Antibody variants against an Hsp20/alpha crystallin family protein

The target was an Hsp20/alpha crystallin family protein from Acidobacteriota: MARSINRHFQFVGSSKDVRSGQLWYPAADVYQTPDGWVVKVELAGVSAEDVEIEIDGNVLHIAGCRKDRSCSTGVSYQQMEISYSNFEKTLKFPAIIDGAQVEHEFENGLLIIHLHKRS

The starting antibody Fv, numbered sequentially along each chain, was: VH: QVQLVQSGAEVKKPGSSVKVSCKASGGSDLKGTVSWVRQAPGQGLEYLGYIIPSYDYTNYNEKFKGRVTITADKSTSTAYMELSSLRSEDTAVYYCARLSNRIRLNGPPDLVWGQGTMVTVSS VL: DVVMTQSPLSLPVTLGQPASISCRSSQSLVTSFGFTYLNWFQQRPGQSPRRLIYKVSDLDSGVPDRFSGSGSGTDFTLKISRVEAEDVGVYYCMQSLQKIRTFGQGTKLEIK

Structure prediction before any mutation:
Amino acid sequence: MARSINRHFQFVGSSKDVRSGQLWYPAADVYQTPDGWVVKVELAGVSAEDVEIEIDGNVLHIAGCRKDRSCSTGVSYQQMEISYSNFEKTLKFPAIIDGAQVEHEFENGLLIIHLHKRS
Amino acid sequence: QVQLVQSGAEVKKPGSSVKVSCKASGGSDLKGTVSWVRQAPGQGLEYLGYIIPSYDYTNYNEKFKGRVTITADKSTSTAYMELSSLRSEDTAVYYCARLSNRIRLNGPPDLVWGQGTMVTVSS
Amino acid sequence: DVVMTQSPLSLPVTLGQPASISCRSSQSLVTSFGFTYLNWFQQRPGQSPRRLIYKVSDLDSGVPDRFSGSGSGTDFTLKISRVEAEDVGVYYCMQSLQKIRTFGQGTKLEIK
Repeated sequence: MARSINRHFQFVGSSKDVRSGQLWYPAADVYQTPDGWVVKVELAGVSAEDVEIEIDGNVLHIAGCRKDRSCSTGVSYQQMEISYSNFEKTLKFPAIIDGAQVEHEFENGLLIIHLHKRS
Repeated sequence: QVQLVQSGAEVKKPGSSVKVSCKASGGSDLKGTVSWVRQAPGQGLEYLGYIIPSYDYTNYNEKFKGRVTITADKSTSTAYMELSSLRSEDTAVYYCARLSNRIRLNGPPDLVWGQGTMVTVSS
Repeated sequence: DVVMTQSPLSLPVTLGQPASISCRSSQSLVTSFGFTYLNWFQQRPGQSPRRLIYKVSDLDSGVPDRFSGSGSGTDFTLKISRVEAEDVGVYYCMQSLQKIRTFGQGTKLEIK
């Protein structure tokens, strides 16, 4: 019972199960441009090494995990609300994506993807 | 890392056809883009065309359109290039190359080349 | 459609000295997002080509930092700061803006 109603009285000790096992779905914005699309994915606390992008025709799939790297020993968990688990996002586009012309930037927990449509 | 293994060298007569295979090994699939490039002896690289196997989608260099056919068999992870109506100037090493459909944030998609297949056209 | 023109076509170089190869495209290689799709490949004797540089100046994985690329629009340069014996081979620029890629004629780098 890691997420109690009363935080003054119910900061329960850790449960590692609360911090894993659930798939989460990051928020994303998609903007259309003359040459294709720009995708923004909210991935706060995710390391670039833990993100993978897959192109399959007109489908963009983004997956990875968010790892808790802040604690090792001697702690008592008081409140645990951040999901540290696998995530995925799947976006389908009205045209085939040119995999050779996919660009990305990852800054401040925001993944930005530039997609060119194949004409 | 994925390896692309191409079929062995071939000697062909003018007017015949050749079909070169390109197999992905190491448990890999052919997702992404498979390109075909040739190199005549002592000469530079020339792009023939490509296939996106997931969609069976092809594009050919106009110079070779009508003579070149690129196909893929996803069940065997193998791509093929067939060149018909062979001429002596088609004597070349034929390469396949695969651009991965997977993109890491710290680099471009992986690009892997086959070892090449020598095709000799002689009478 | 896009013609890629390299110079020189033959480049004899003394070990340890710099080398420079030029490439010009008949059309701009820049997209509306400002990305430029010019690549450099190396082909060592008897081997398949290997990508060295993508997007004008970005080194591919495992490529030594003595290789560098520069340029914009239609004019591009590959430089080797100090040529080593393993650098012998033929170097090609390639545009990847169009569906059908085109290569330069190649520049043969030899140790003199």

All structures and binding effects here were inferred by computation, and none was measured.

We begin with heavy S54Q, at a CDR-H2 serine that hydrogen-bonded to target Asp56. The mutant ranked worse than the starting design, which remained the current lead. It could not be placed reliably on the target, so we can only suspect that the longer, neutral glutamine suited this polar contact poorly.

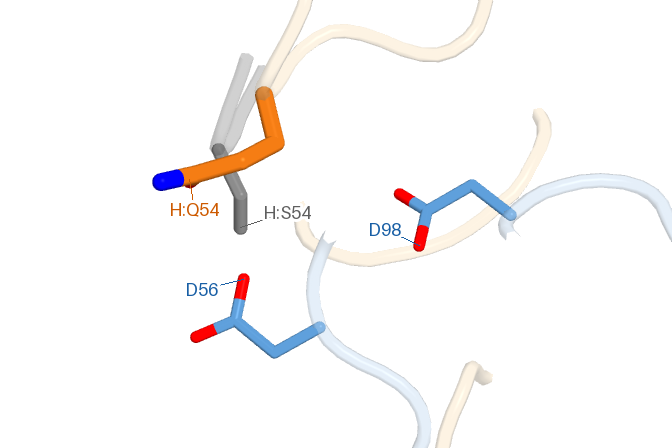
Heavy S54Q with target Asp56 and Asp98, showing the old side chain in gray, the new one in orange and target residues in blue. Here and below, any dashes link polar atoms that lie close in one sampled model; a bond that most other predictions lack is treated as absent in the text.

Light R101L replaced a CDR-L3 arginine lying close to another positive charge, target Arg118. Predicted binding was about the same, and the change was dropped. Leucine only grazed Arg118, and contacts elsewhere came and went, perhaps offsetting any relief from repulsion.

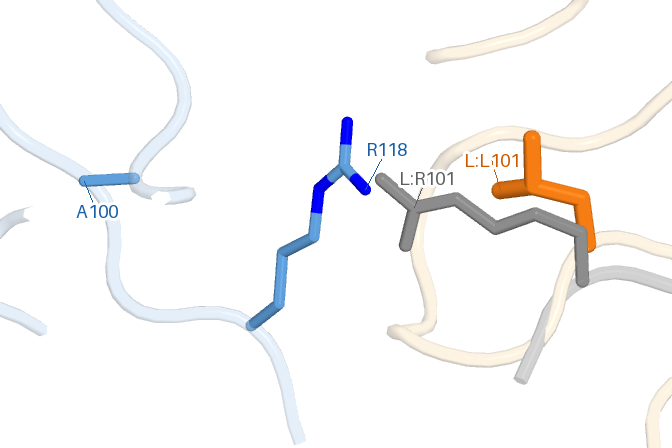
Light R101L with target Ala100 and Arg118.

Next came heavy I103V + light T31Y. The CDR-H3 isoleucine paired its backbone with target Ile53 and rested against target Val102, while the CDR-L1 threonine touched target His116. This pair underperformed in silico and was set aside. With no trustworthy structure, the cost could not be assigned to the smaller valine or the bulkier tyrosine.

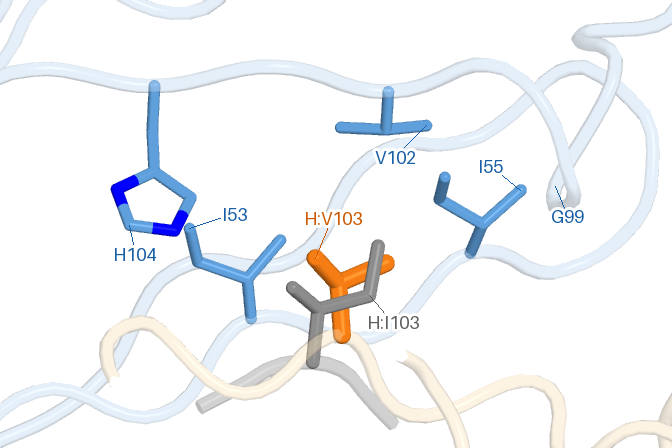
Heavy I103V with target Ile53, Ile55, Gly99, Val102 and His104.

Heavy L105Q altered a CDR-H3 leucine nestled among target Ala48, Val51, Ile53, His104, Phe106 and Leu111. Predicted binding was weaker, so leucine stayed. The mutant's placement was uncertain, but a polar amide would probably pay to shed its water in such a largely hydrophobic pocket.

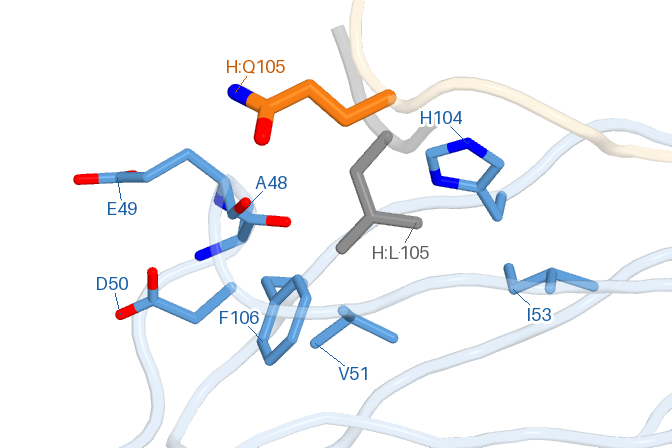
Heavy L105Q with target Ala48, Val51, Ile53, His104 and Phe106.

In heavy S54R + heavy D110R, the serine had bonded to target Asp56, whereas the CDR-H3 aspartate had no lasting target contact. The mutant ranked about level with the current lead and was not kept. Heavy Arg54 formed a salt bridge with Asp56, and heavy Arg110 found no steady partner. Charge may let arginine compensate for its length where glutamine could not, although the second change clouds that comparison.

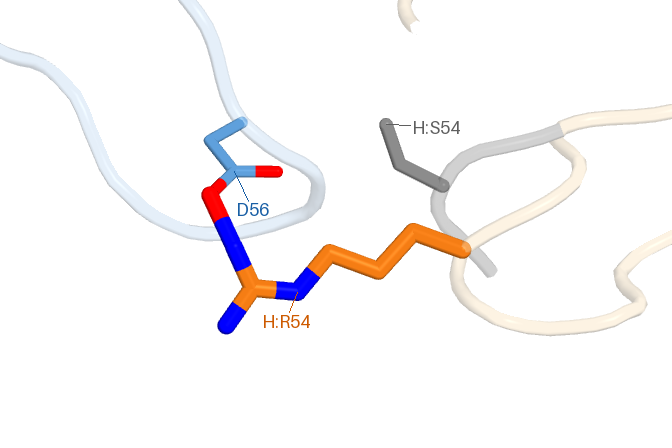
Heavy S54R with target Asp56.

Light Y37N + light K99E involved two loops. The CDR-L1 tyrosine lay against target Gln101 and Glu103, hydrogen-bonding to the latter, and the CDR-L3 lysine brushed target Arg118 and Ser119. The combination ranked worse and was discarded. No dependable pose emerged, leaving the lost ring, the reversed charge or both as possible causes.

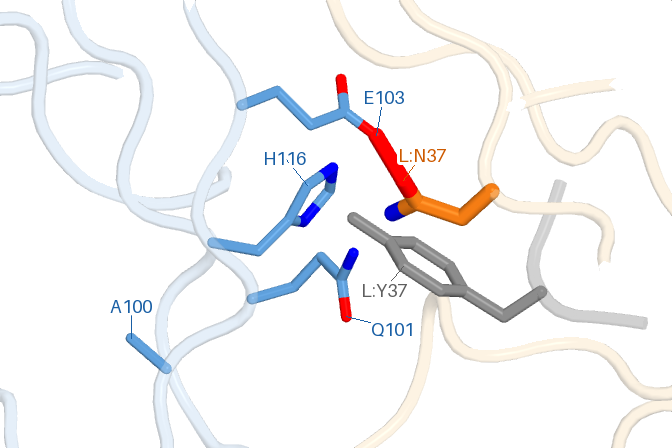
Light Y37N with target Ala100, Gln101, Glu103 and His116.

Heavy Y55V shortened a CDR-H2 residue that leaned on target Gly57 and Ile96 and hydrogen-bonded to target Asn58. It outperformed the starting design in silico and became the current lead. Valine kept only the Gly57 contact, but light Arg101 gained a salt bridge to target Asp98, light Ser32 a backbone hydrogen bond to target Asp35, and light Lys99 contact with target Ser119. A compact side chain may have let the other loops settle more favorably.

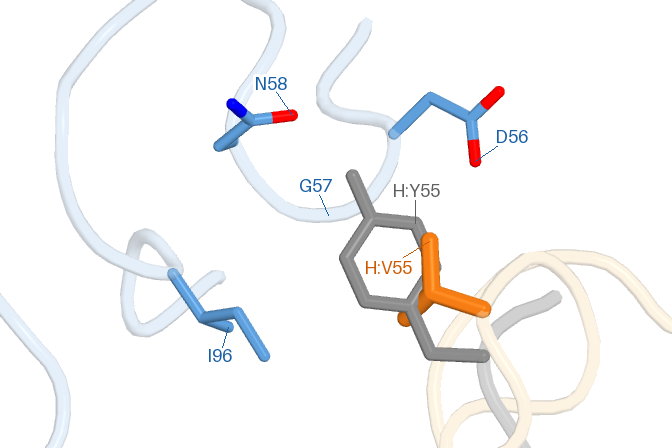
Heavy Y55V with target Asp56, Gly57, Asn58 and Ile96.

On that background, heavy R102H replaced the CDR-H3 arginine that formed a salt bridge with target Glu52. Predicted binding was far weaker, and arginine was retained. The complex could not be modelled with confidence, but histidine, shorter and mostly uncharged, would be a poor substitute beside this acidic strand.

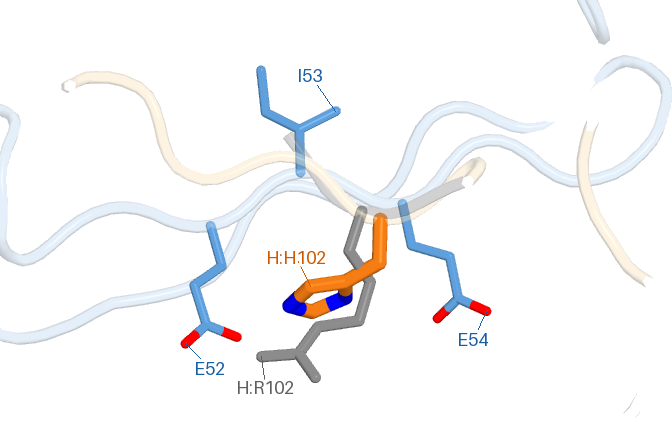
Heavy R102H with target Glu52, Ile53 and Glu54.

Heavy G107E + light T31N changed a CDR-H3 glycine that skimmed target His104 and the threonine against target His116. The mutant ranked better, and both changes entered the current lead. Heavy Glu107 made no steady contact, while light Asn31 still touched His116. Elsewhere, heavy Lys31 gained a salt bridge to target Asp56, and heavy Ile52 and Ser54 engaged target Asp98, as heavy Tyr50, Tyr57 and Leu99 lost packing. That rearrangement may explain the gain, though neither change can be credited alone.

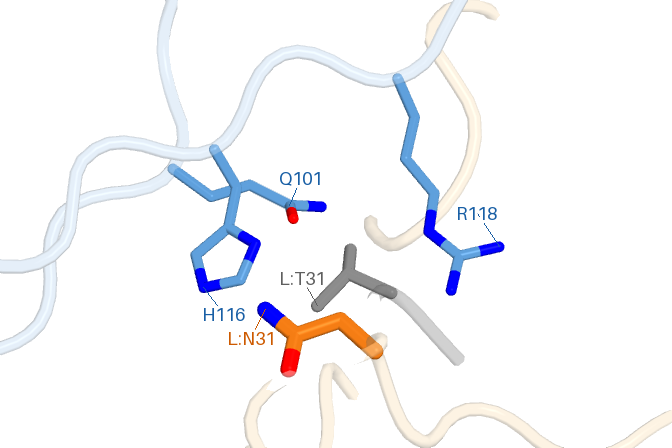
Light T31N with target Gln101, His116 and Arg118.

Light L59R concerned a CDR-L2 leucine with no persistent target contact. The ranking hardly moved, and the current lead stood. Arginine also lacked a partner, presumably because this position lay too far from the target.

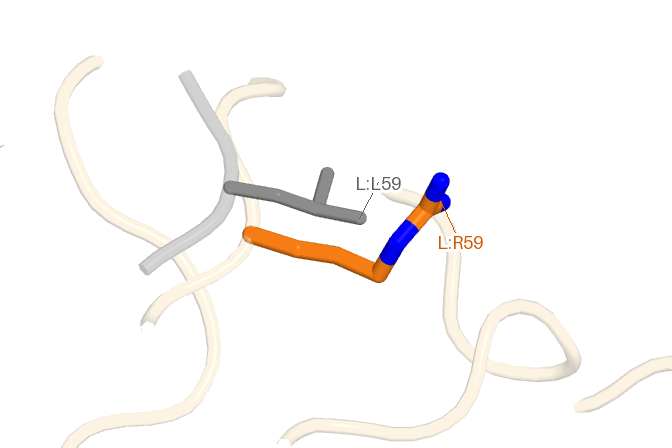
Light L59R, with no target residue near enough to draw.

Light S96D put an acid in place of a CDR-L3 serine that only just reached target Gln101. Predicted binding was stronger, making this the current lead. Aspartate formed a salt bridge and a backbone hydrogen bond with target Arg118, and light Arg101 now packed against that residue too. The negative charge probably helped accommodate two neighboring arginines.

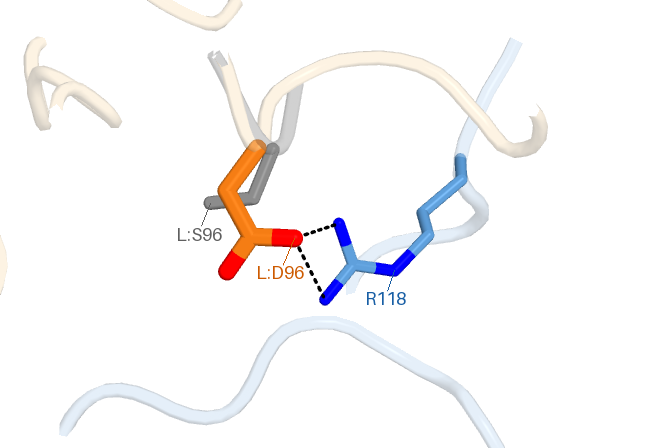
Light S96D with target Arg118.

Heavy L105N returned to the leucine that now sat among target Ala48, Val51, His104 and Leu111 and paired backbones with Val51. This mutant ranked far worse and was rejected. It gave no reliable structure, but alongside the glutamine result it suggested that the pocket needs a hydrophobic occupant.

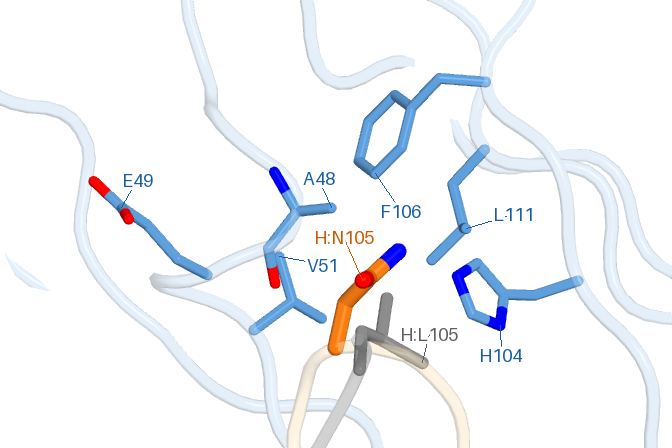
Heavy L105N, laid onto the earlier design's pose, with target Ala48, Val51, His104, Phe106 and Leu111.

Heavy G32K added a long side chain at a CDR-H1 glycine in faint contact with target Asp98. It underperformed by a wide margin in silico, so glycine stayed. Lysine hydrogen-bonded to the backbone of target Ile55, and heavy Tyr57 regained target Ile96, but the bonds from heavy Ser54 to target Asp98 and light Asn31 to target His116 disappeared. Crowding or altered loop geometry may have outweighed the new contacts.

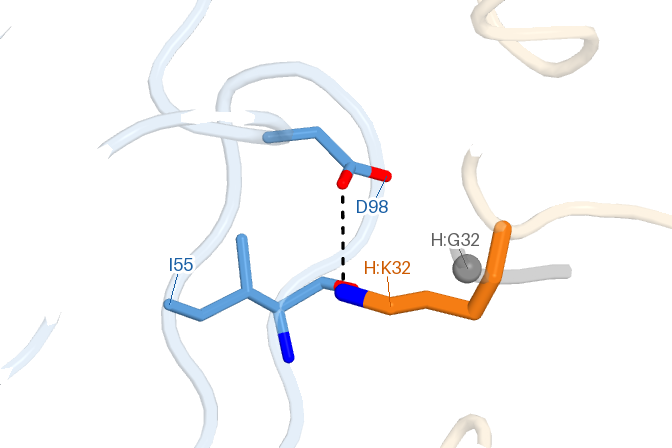
Heavy G32K with target Ile55 and Asp98.

Light Y37N then appeared alone, removing the ring against target Gln101 and Glu103 and its hydrogen bond to Glu103. Predicted binding was essentially unchanged, and the change was not adopted. Asparagine bonded to Gln101, while light Asn31 traded target His116 for Glu103, apparently compensating. The earlier pair's decline may therefore have reflected light K99E or the different background.

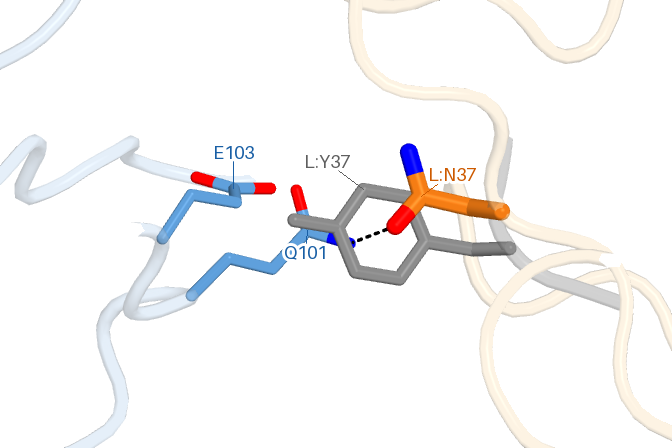
Light Y37N with target Gln101 and Glu103.

In heavy S54R + light L97D, the serine had been hydrogen-bonded to target Asp98, and the CDR-L3 leucine's backbone to target Gln101. The pair ranked much like the current lead and was left behind. Arginine again bridged to target Asp56, while aspartate merely brushed target Gln101, Arg118 and Ser119. Losses elsewhere, including the backbone bond between light Lys99 and target Ser119, may have cancelled the salt bridge's benefit.

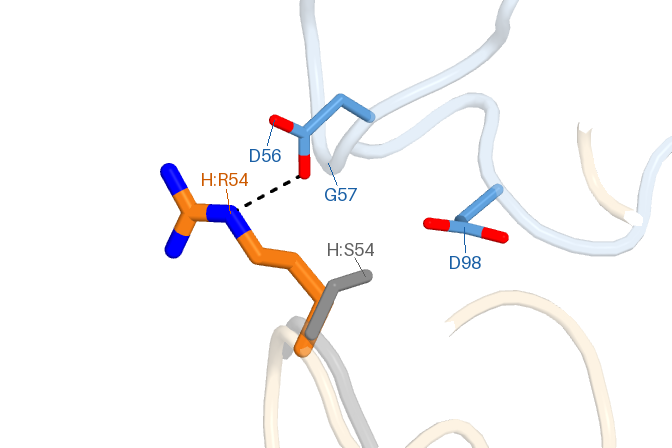
Heavy S54R with target Asp56, Gly57 and Asp98.

Light F35H + light Y37L exchanged two CDR-L1 aromatics that lay against target Glu103, the tyrosine also touching target Gln101. The mutant performed comparably in silico and was not carried forward. Histidine kept the Glu103 contact and leucine the Gln101 contact. Some hydrogen bonds went, but light Ser32 and Phe33 gained packing against target Asp35 and Val38, respectively, suggesting an adaptable patch.

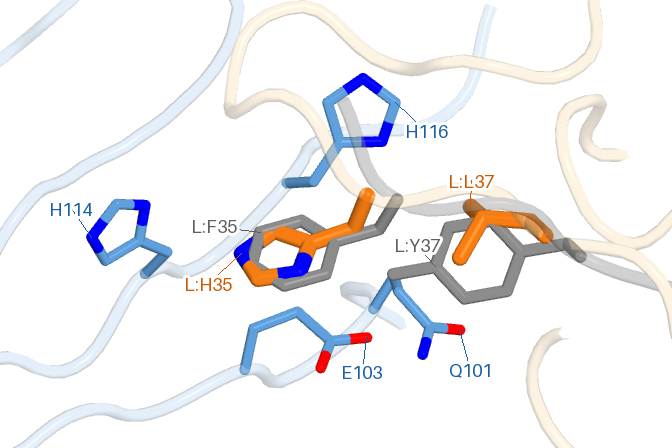
Light F35H + light Y37L with target Gln101, Glu103, His114 and His116.

Light Q98E introduced a charge at a CDR-L3 glutamine on the fringe of target Arg118 and Ser119. Predicted binding held steady, leaving the current lead in place. Glutamate remained just as peripheral and formed no salt bridge, so an acid near Arg118 probably needs precise placement.

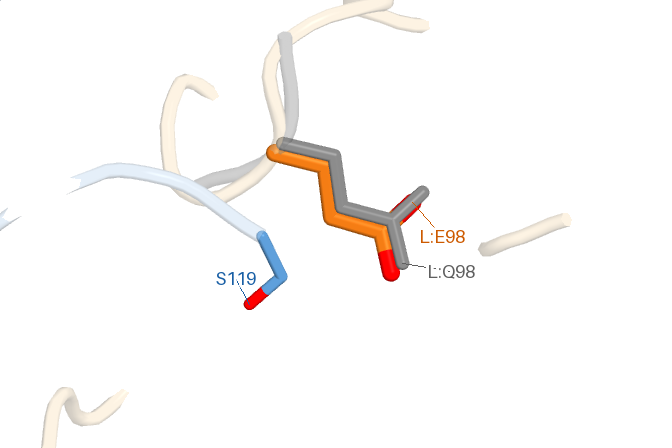
Light Q98E with target Ser119.

The best design overall carried heavy Y55V + heavy G107E + light T31N + light S96D. It ranked far better than the start, with a confidently predicted interface.

Its sequence was: VH: QVQLVQSGAEVKKPGSSVKVSCKASGGSDLKGTVSWVRQAPGQGLEYLGYIIPSVDYTNYNEKFKGRVTITADKSTSTAYMELSSLRSEDTAVYYCARLSNRIRLNEPPDLVWGQGTMVTVSS VL: DVVMTQSPLSLPVTLGQPASISCRSSQSLVNSFGFTYLNWFQQRPGQSPRRLIYKVSDLDSGVPDRFSGSGSGTDFTLKISRVEAEDVGVYYCMQDLQKIRTFGQGTKLEIK

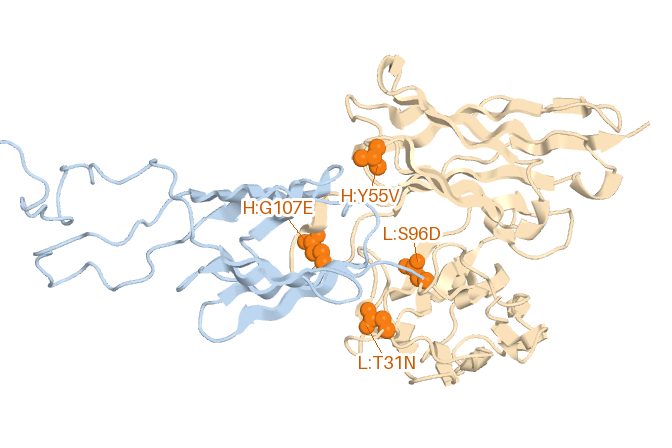
The whole final complex, with the target pale blue, the binder pale orange and side chains differing from the start as orange spheres.

So what did this target want from a binder? The predictions favored a CDR-H3 running along a target strand, with heavy Asn101, Ile103 and Leu105 pairing backbones with target Ile55, Ile53 and Val51. They favored hydrophobic leucine at heavy 105 and positive arginine at heavy 102, facing target Glu52 and Glu54. Around that core, they preferred compact valine at heavy 55 and aspartate at light 96 to meet target Arg118. Heavy Glu107 and light Asn31 were supported only as a pair.

The modelled interface also had heavy Lys31 and light Lys55 bridging to target Asp56 and Glu103, respectively, and light Phe33 against target His114 and His116, though none of these was varied. Light 35 and 37 tolerated substitutions in the final background, and new charges at light 59 and 98 brought no clear benefit. Above all, the predictions argued against polar amides at heavy 105, histidine at heavy 102 and bulky lysine in place of heavy Gly32.